The target is a thioredoxin domain-containing protein.

Target sequence: MPFMCNHMAAEPARAEVDAQASWLLLEFGAPWCGHCQAAQPTLQAFVDAHDLPHWKIEDGKGKPLGRSFQVKLWPTVILLRDGKEVARVVRPVDAADLATLRSAMPD

Starting nanobody, numbered sequentially along its chain: EVQLVESGGGLVQPGRSLTLSCAASGFTFSITGMGWYRQAPGKQRELVAAIQGTATFYADSVKGRFTISRDNAKNSIYLQMNSLRPEDTALYYCAADRDGRRDPYWGQGTQVTVSS

Folding the sequences together gives this model.
């Protein structure tokens, strides 16, 4: 399944992210983050509905990838097309909060 | 004011055990996710274990040897560290969720040294 339940073992380099073809959903957060846990059912439904590749990235001190995307609050969820950011949402809790991501995707 | 005070560090021989404690104040402890990080000299700080509600998470390097637990009556989390190895030598930090901010609350750290 494309939805990641666990954070990736190592964060990818920014160049690896930028080189991804087609759609990619990045999720930045931490396992202990309450807002991150609250977002999981909504994100899983969105990922599954669109069959999106999903990279779940642990962010924080000493982690450059989230900084390169200017992540300040968790979770920050970023939709990329061909390595370019097309939309983001912070702290979604229901499907309405993902409207910006849905609008950026063709149906 | 949020305070996180770690304790329980020390010098131990390989194969021995230690229990770290983190006493917390200044926030609603029972609903706040928390974790243990460690930082060895010359390395980046890494997440070791975390607890949010009843869910727990462990780094692969400590899984099966370390156990995180929470005692809401004492506003404390603990890290039971068994089968300690020299590679576990580090300054261990307690962290608490700061309303989902990228920069959580941090304690001052407690040193664990595993050496013969």
């Amino acid at each position: 399944m494309p939805f990641m339940c666990n954070h990736m073992a190592a964060e990818p380099a920014r160049a690896e992210v930028d080189a991804q073809a087609s759609w990619l959903l990045l999720e930045f957060g931490a396992p202990w983050c309450g807002h991150c846990q609250a977002a999981q059912p909504t994100l899983q439904a969105f990922v599954d509905a669109h069959d999106l590749p999903h990279w779940k990235i642990e962010d924080g001190k000493g982690k450059p990838l989230g900084r390169s995307f200017q992540v300040k609050l968790w979770p920050t969820v970023i939709l990329l097309r061909d390595g370019k950011e097309v939309a983001r949402v912070v702290r979604p809790v229901d499907a309405a909060d993902l409207a910006t991501l849905r609008s950026a995707m063709p149906d | 004011e949020v305070q996180l005070v770690e304790s329980g560090g020390g010098l131990v021989q390989p194969g021995r055990s230690l229990t770290l404690s983190c006493a917390a104040s200044g926030f609603t402890f029972s609903i706040t996710g928390m974790g243990w990080y460690r930082q060895a000299p010359g390395k980046q700080r890494e997440l070791v274990a975390a607890i949010q509600g009843t869910a727990t998470f462990y780094a692969d390097s400590v899984k099966g040897r370390f156990t995180i637990s929470r005692d809401n009556a004492k506003n404390s989390i603990y890290l039971q560290m068994n089968s300690l190895r020299p590679e576990d030598t580090a300054l261990y930090y307690c962290a608490a969720d700061r309303d989902g901010r990228r920069d959580p609350y941090w304690g001052q750290g407690t040193q664990v040294t595993v050496s013969s």

All structures and changes in binding described here come from a computational model assessing predicted interfaces, and none was measured.

Q: The binder's G35, in CDR1, has no steady contact with the target. Should I expect G35A to boost binding?

A: Yes, a boost is predicted. A35 rests against target W32, and its added methyl group probably fills a small gap beside the indole ring. This mutant becomes the best design so far.

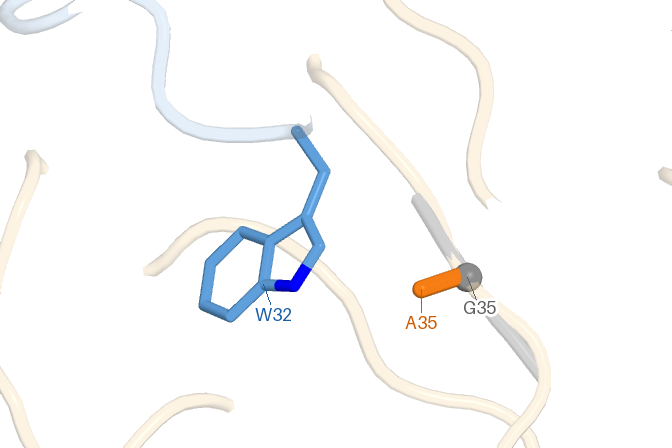
G35A beside target W32, with the old side chain in gray, the new one in orange and the target in blue. These views use one predicted model apiece and draw its polar contacts as dashes; a bond that most other predictions lack is treated as absent in the text.

Q: Binder I51 in CDR2 only grazes target W32, while P104 in CDR3 lies against it. Is I51F/P104D deleterious to binding?

A: Yes, it is predicted to be highly deleterious and is dropped. No reliable binding pose emerges, so the new contacts are unknown. Trading proline for a charge beside the tryptophan may be costly, but the bulkier F51 could also be responsible.

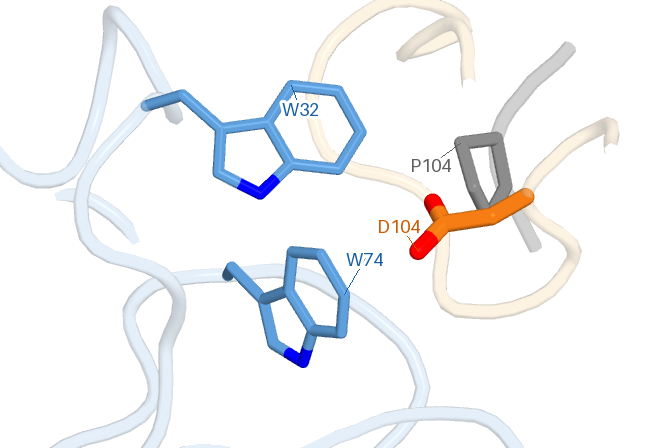
P104D with target W32 and W74.

Q: In the binder, Q52 contacts target W32, F57 contacts target P31, and R101 brushes target K72, L73, W74 and R91. Does Q52I/F57V/R101V weaken binding?

A: No, the model says it strengthens it, and all three replacements join A35 in the best design so far. I52 meets target Q37 as well as W32, V57 stays on P31, and V101 remains peripheral. Binder Y37 also gains packing against target W32, and binder D97 against target C33. Isoleucine may suit the tryptophan better than a polar amide does, and removing R101 may ease repulsion from target K72 and R91, but no replacement can be credited alone.

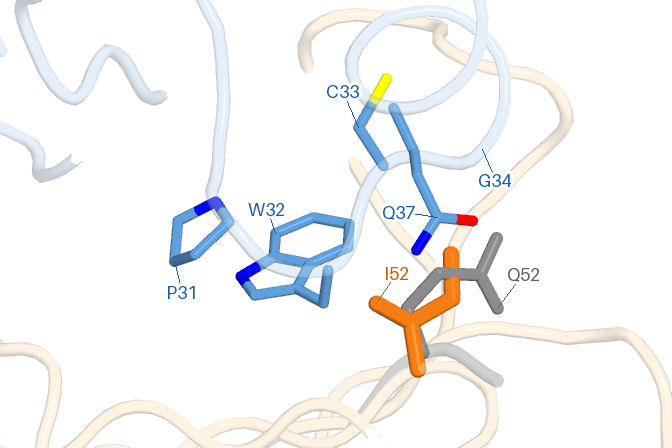
Q52I among target P31, W32, C33, G34 and Q37.

Q: Binder M34 makes only glancing contact with target W32, and I52 sits against W32 and Q37. Will M34F/I52Y let the binder engage the target more strongly?

A: No, less strongly by prediction, so neither replacement is kept. F34 is as marginal a contact as methionine was, while Y52 retains both partners and adds target G34. These contacts do not explain the decline, though either aromatic ring might fit its surroundings awkwardly.

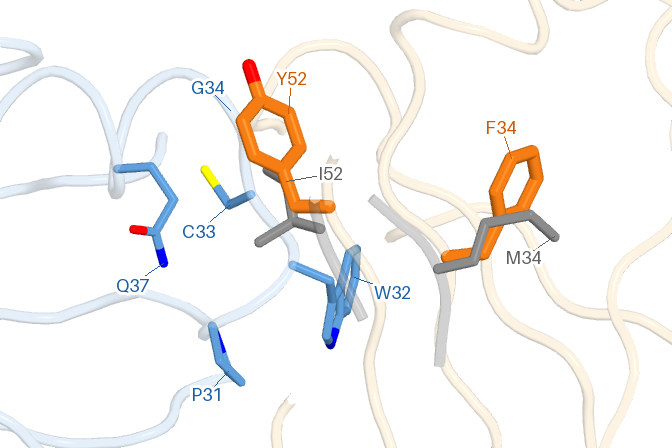
M34F/I52Y near target P31, W32, G34 and Q37.

Q: I only have budget for mutants that improve binding. Does A35V, which replaces the binder alanine resting on target W32, qualify?

A: It doesn't; predicted binding falls sharply, and A35 stays. The model cannot place this mutant with confidence. Since alanine outperforms both glycine and valine in single replacements, the space beside W32 probably holds a methyl group but not a branched side chain.

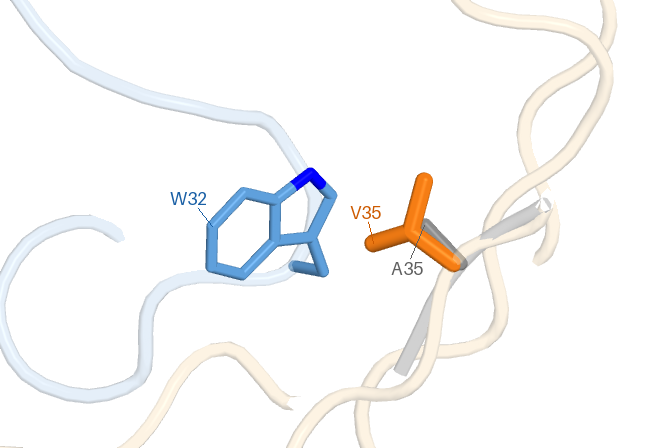
A35V overlaid on the earlier design's pose, beside target W32.

Q: Binder V101 lightly touches target K72, L73, W74 and R91. Would you expect V101L to loosen the binder's hold?

A: Yes, the modelled hold loosens, so V101 is retained. Leucine skims the same target residues, leaving the loss unexplained by contacts. One possibility is that valine, which branches close to the backbone, better supports the shape of CDR3.

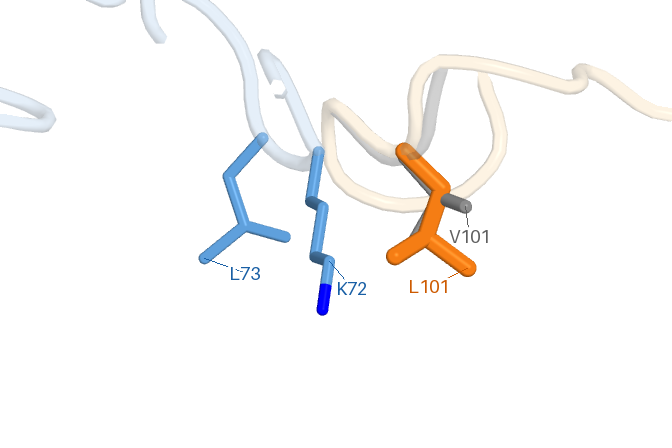
V101L next to target K72 and L73.

Q: Binder I52 lies against target W32 and Q37, whereas A55, also in CDR2, has no consistent partner. Should I expect I52V/A55K to boost binding?

A: No, expect a steep decline. The computed pose is uncertain, and the best design so far stands. Valine is a carbon shorter and may cover W32 less fully, although the new lysine could also disturb the loop.

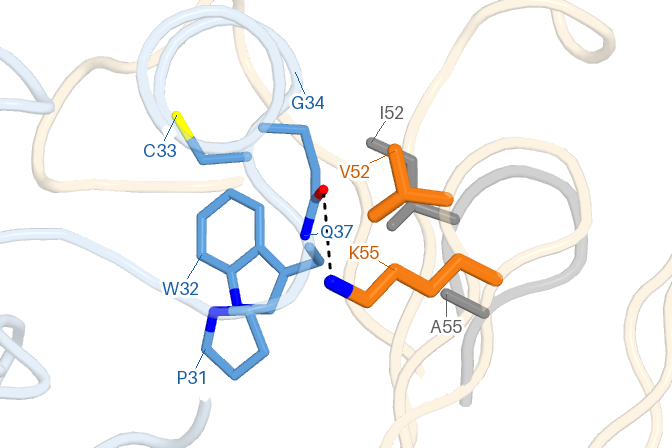
I52V/A55K with target P31, W32, G34 and Q37.

Q: Binder V57 touches target P31. Binder R102 forms a salt bridge with target D59, hydrogen-bonds to the target backbone at G60, K63 and K72, and lies against V71, K72, W74 and the like-charged R67. Is V57I/R102Y deleterious to binding?

A: No; it is predicted to be advantageous, and both replacements enter the best design so far. I57 still contacts target P31. Y102 lies against target K61, R67, K72 and W74, with backbone-to-backbone hydrogen bonds to K61 and K72, and binder A95 now reaches target W32. A neutral ring plausibly suits this largely basic patch well enough to offset the lost salt bridge. The larger I57 may contribute too.

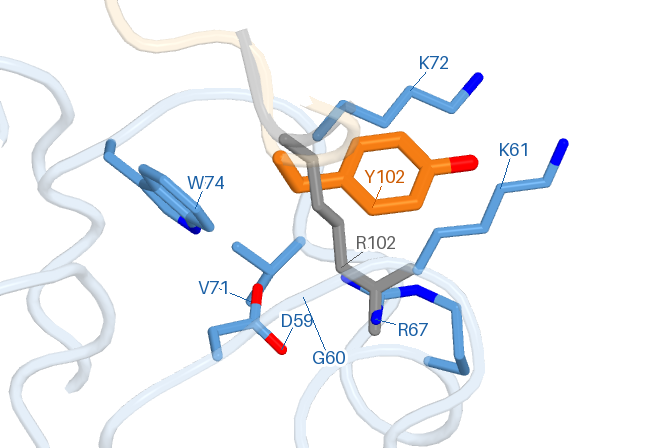
R102Y among target D59, K61, R67, K72 and W74.

Q: Binder I52 contacts target W32 and Q37, V101 skims the target around K72 and R91, and Y102 sits on target K61, R67, K72 and W74. Will I52V/V101R/Y102R let the binder engage more strongly?

A: No, far less strongly in the model, which finds no dependable pose. The mutant is set aside. Restoring both arginines brings positive charge back toward basic target residues, a plausible penalty, but I52V is also shared with an earlier large loss.

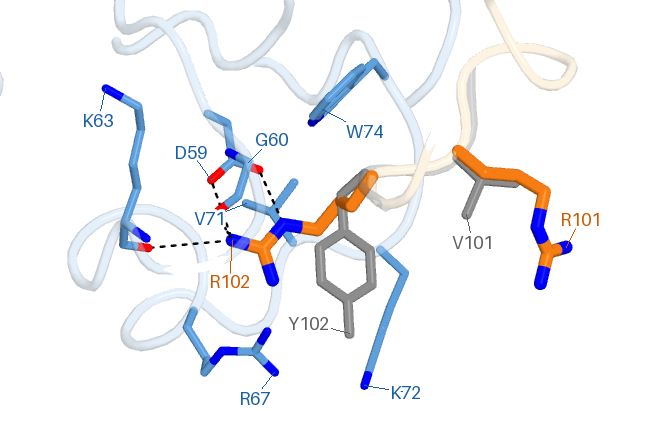
V101R and Y102R with target D59, K63, R67, K72 and W74.

Q: Binder I52 rests on target W32 and Q37. Binder D99 hydrogen-bonds to target H35 and, through its own backbone, to target R91. If I can only pay for improved binding, does I52L/D99E qualify?

A: It doesn't; computed binding goes far down, and neither replacement is kept. L52 has the same partners, and E99 keeps the bond to R91 but loses the one to H35. Binder Y37 loses its packing against target E58, as does binder A95 against W32, while binder Y102 gains target G60. Glutamate may be too long to meet H35, or leucine's different branching may shift the fit.

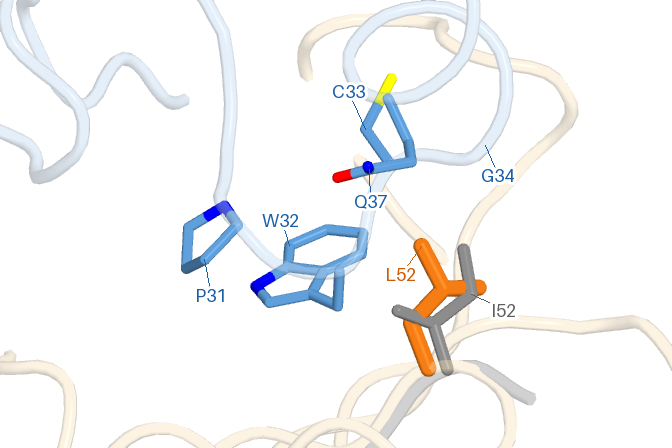
I52L beside target P31, W32, G34 and Q37.

Q: Binder I57 covers target P31, while binder D97 lies against target W32 and C33 and hydrogen-bonds to the backbone of G34. Would you expect I57D/D97Y to loosen the hold?

A: Yes, it is predicted to loosen greatly, so I57 and D97 remain. With no trustworthy pose, the reasons are tentative: D57 would put a charge against a nonpolar proline, and Y97 would force a large ring where a short side chain meets the target backbone.

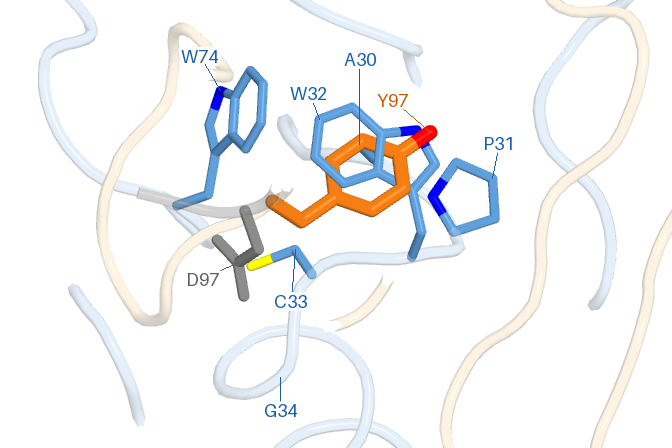
D97Y overlaid on the earlier design's pose, with target P31, W32, C33, G34 and W74.

Q: Binder I52 and D97 both touch target W32, with I52 also meeting target Q37 and D97 meeting target C33 and G34. Should I expect I52V/D97N to boost binding?

A: No, expect a large decline. The model settles on no clear pose, and the mutant is discarded. Asparagine is close to aspartate in size but may accept the G34 hydrogen bond less well. I52V again accompanies a large loss, yet its own effect is not isolated.

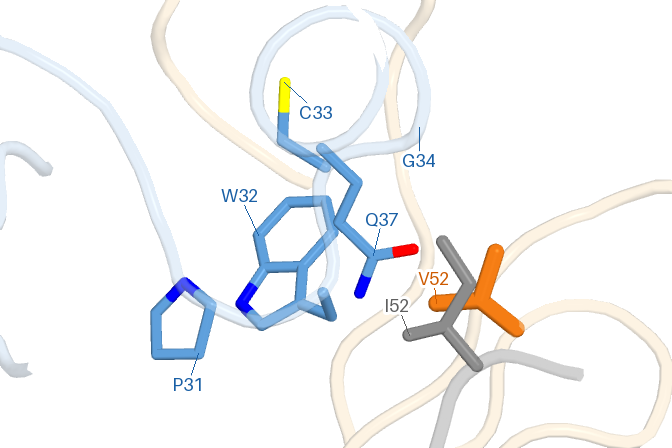
I52V among target P31, W32, C33, G34 and Q37.

Q: Binder A35 touches target W32, D99 bonds to target H35 and R91, and Y102 lies on target K61, R67, K72 and W74. Is A35Q/D99T/Y102Q deleterious to binding?

A: Yes, severely so by prediction, and the best design so far is unchanged. The new contacts cannot be assigned reliably. Glutamine probably overfills position 35, as valine seemed to, while the other replacements risk the H35 bond and remove an aromatic surface.

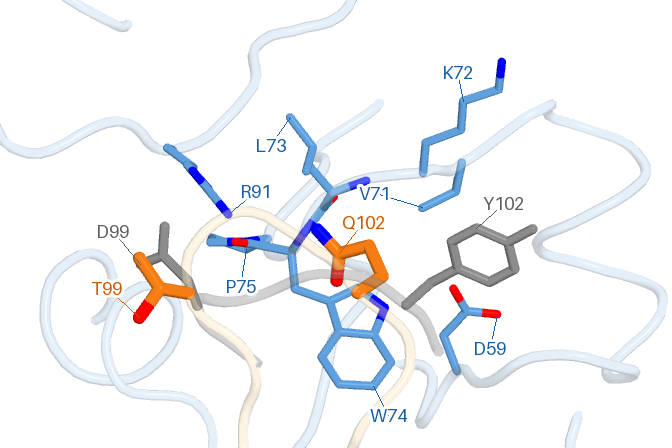
D99T and Y102Q overlaid on the earlier design's pose, near target D59, K72, W74 and R91.

Q: Binder A95, at the base of CDR3, contacts target W32. Does A95I weaken binding?

A: Yes, in the model it does, so alanine stays. I95 still touches W32 but gains no new partner. As at binder position 35, there is probably little room for extra bulk beside the ring, though the penalty here is smaller.

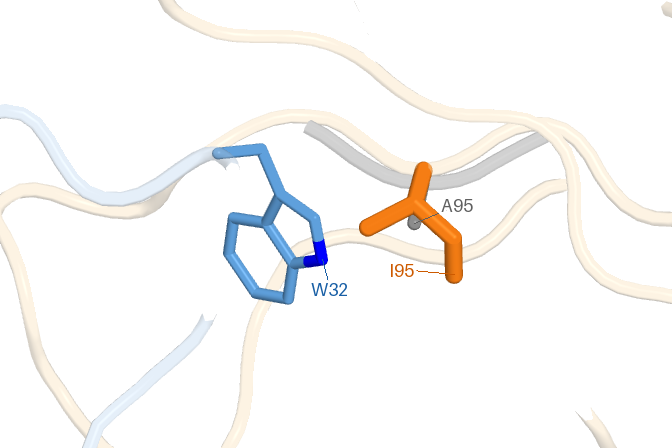
A95I beside target W32.

Q: Binder T54 has no stable target contact, Y102 meets target K61, R67, K72 and W74, and P104 rests on target W32. Will T54I/Y102R/P104L let the binder engage more strongly?

A: No, it is expected to engage much less strongly and is not carried forward. Its placement on the target is uncertain. Arginine may revive the repulsion from target R67, and losing proline may relax CDR3 beside W32. An effect of T54I cannot be excluded.

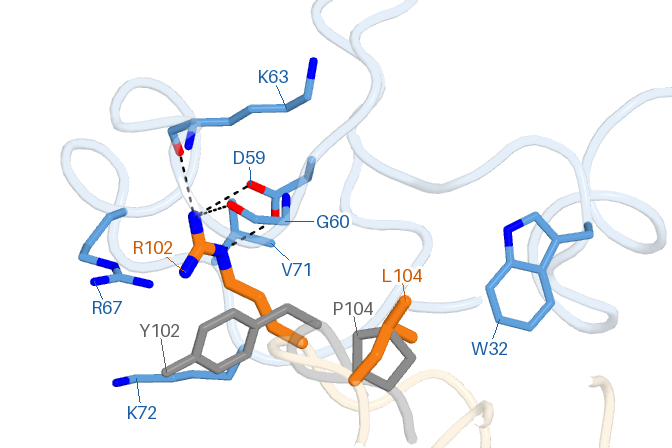
Y102R and P104L with target W32, D59, R67 and K72.

Q: Binder D99 hydrogen-bonds to target H35 and R91, and binder Y102 spans target K61, R67, K72 and W74. Would you expect D99G/Y102D to loosen the hold?

A: Yes, the predicted hold is far looser, no convincing pose appears, and the mutant is dropped. Glycine removes the side chain that reaches H35 and may make the loop too flexible. Aspartate might seem suited to a basic patch, but it lacks tyrosine's broad surface and could be repelled by target D59.

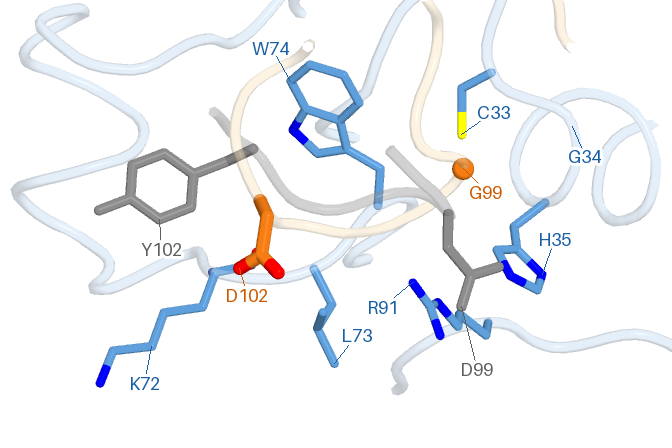
D99G/Y102D overlaid on the earlier design's pose, with target H35, K72, W74 and R91.

The best design overall carries G35A/Q52I/F57I/R101V/R102Y. It ranks far above the start in predicted binding, and its interface is modelled with moderate confidence.

Final sequence: EVQLVESGGGLVQPGRSLTLSCAASGFTFSITGMAWYRQAPGKQRELVAAIIGTATIYADSVKGRFTISRDNAKNSIYLQMNSLRPEDTALYYCAADRDGVYDPYWGQGTQVTVSS

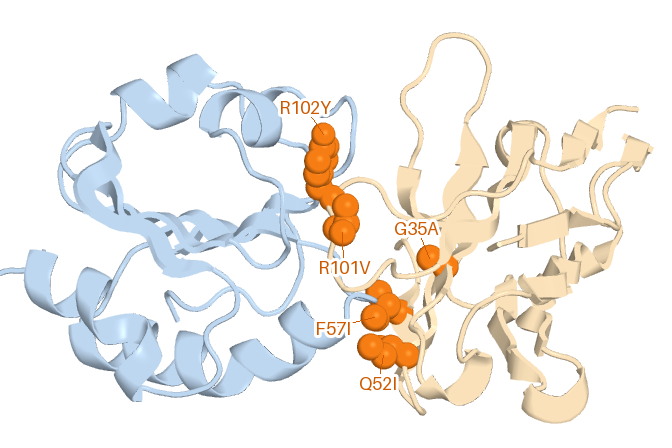
The whole final complex, with the target in pale blue, the binder in pale orange and the side chains that differ from the start as orange spheres.

The predictions favor a binder that closely surrounds target W32, using A35, Y37, A50, I52, A95, D97 and P104, while binder L47 and I57 cover the neighboring target P31. Single replacements give the clearest preferences: alanine over glycine or valine at binder position 35, alanine over isoleucine at 95, and valine over leucine at the peripheral 101. Isoleucine at 52 and 57 and a neutral aromatic at 102, facing target K61, R67, K72 and W74, are supported only in combinations.

Polar contacts complete the modelled site. Binder D97 bonds to the backbone of target G34, D99 to target H35 and R91, and Y37 to target W32 and E58. Binder G100 and Y102 pair with the target backbone, and binder D103 forms a salt bridge with target K61.

The predictions therefore favor keeping the binder's short aspartates at 97 and 99 and its proline at 104, and avoiding extra bulk at 35 and 95. More tentatively, because these changes always came with others, they disfavor reshaping I52 or placing a charge at 57, 101 or 102.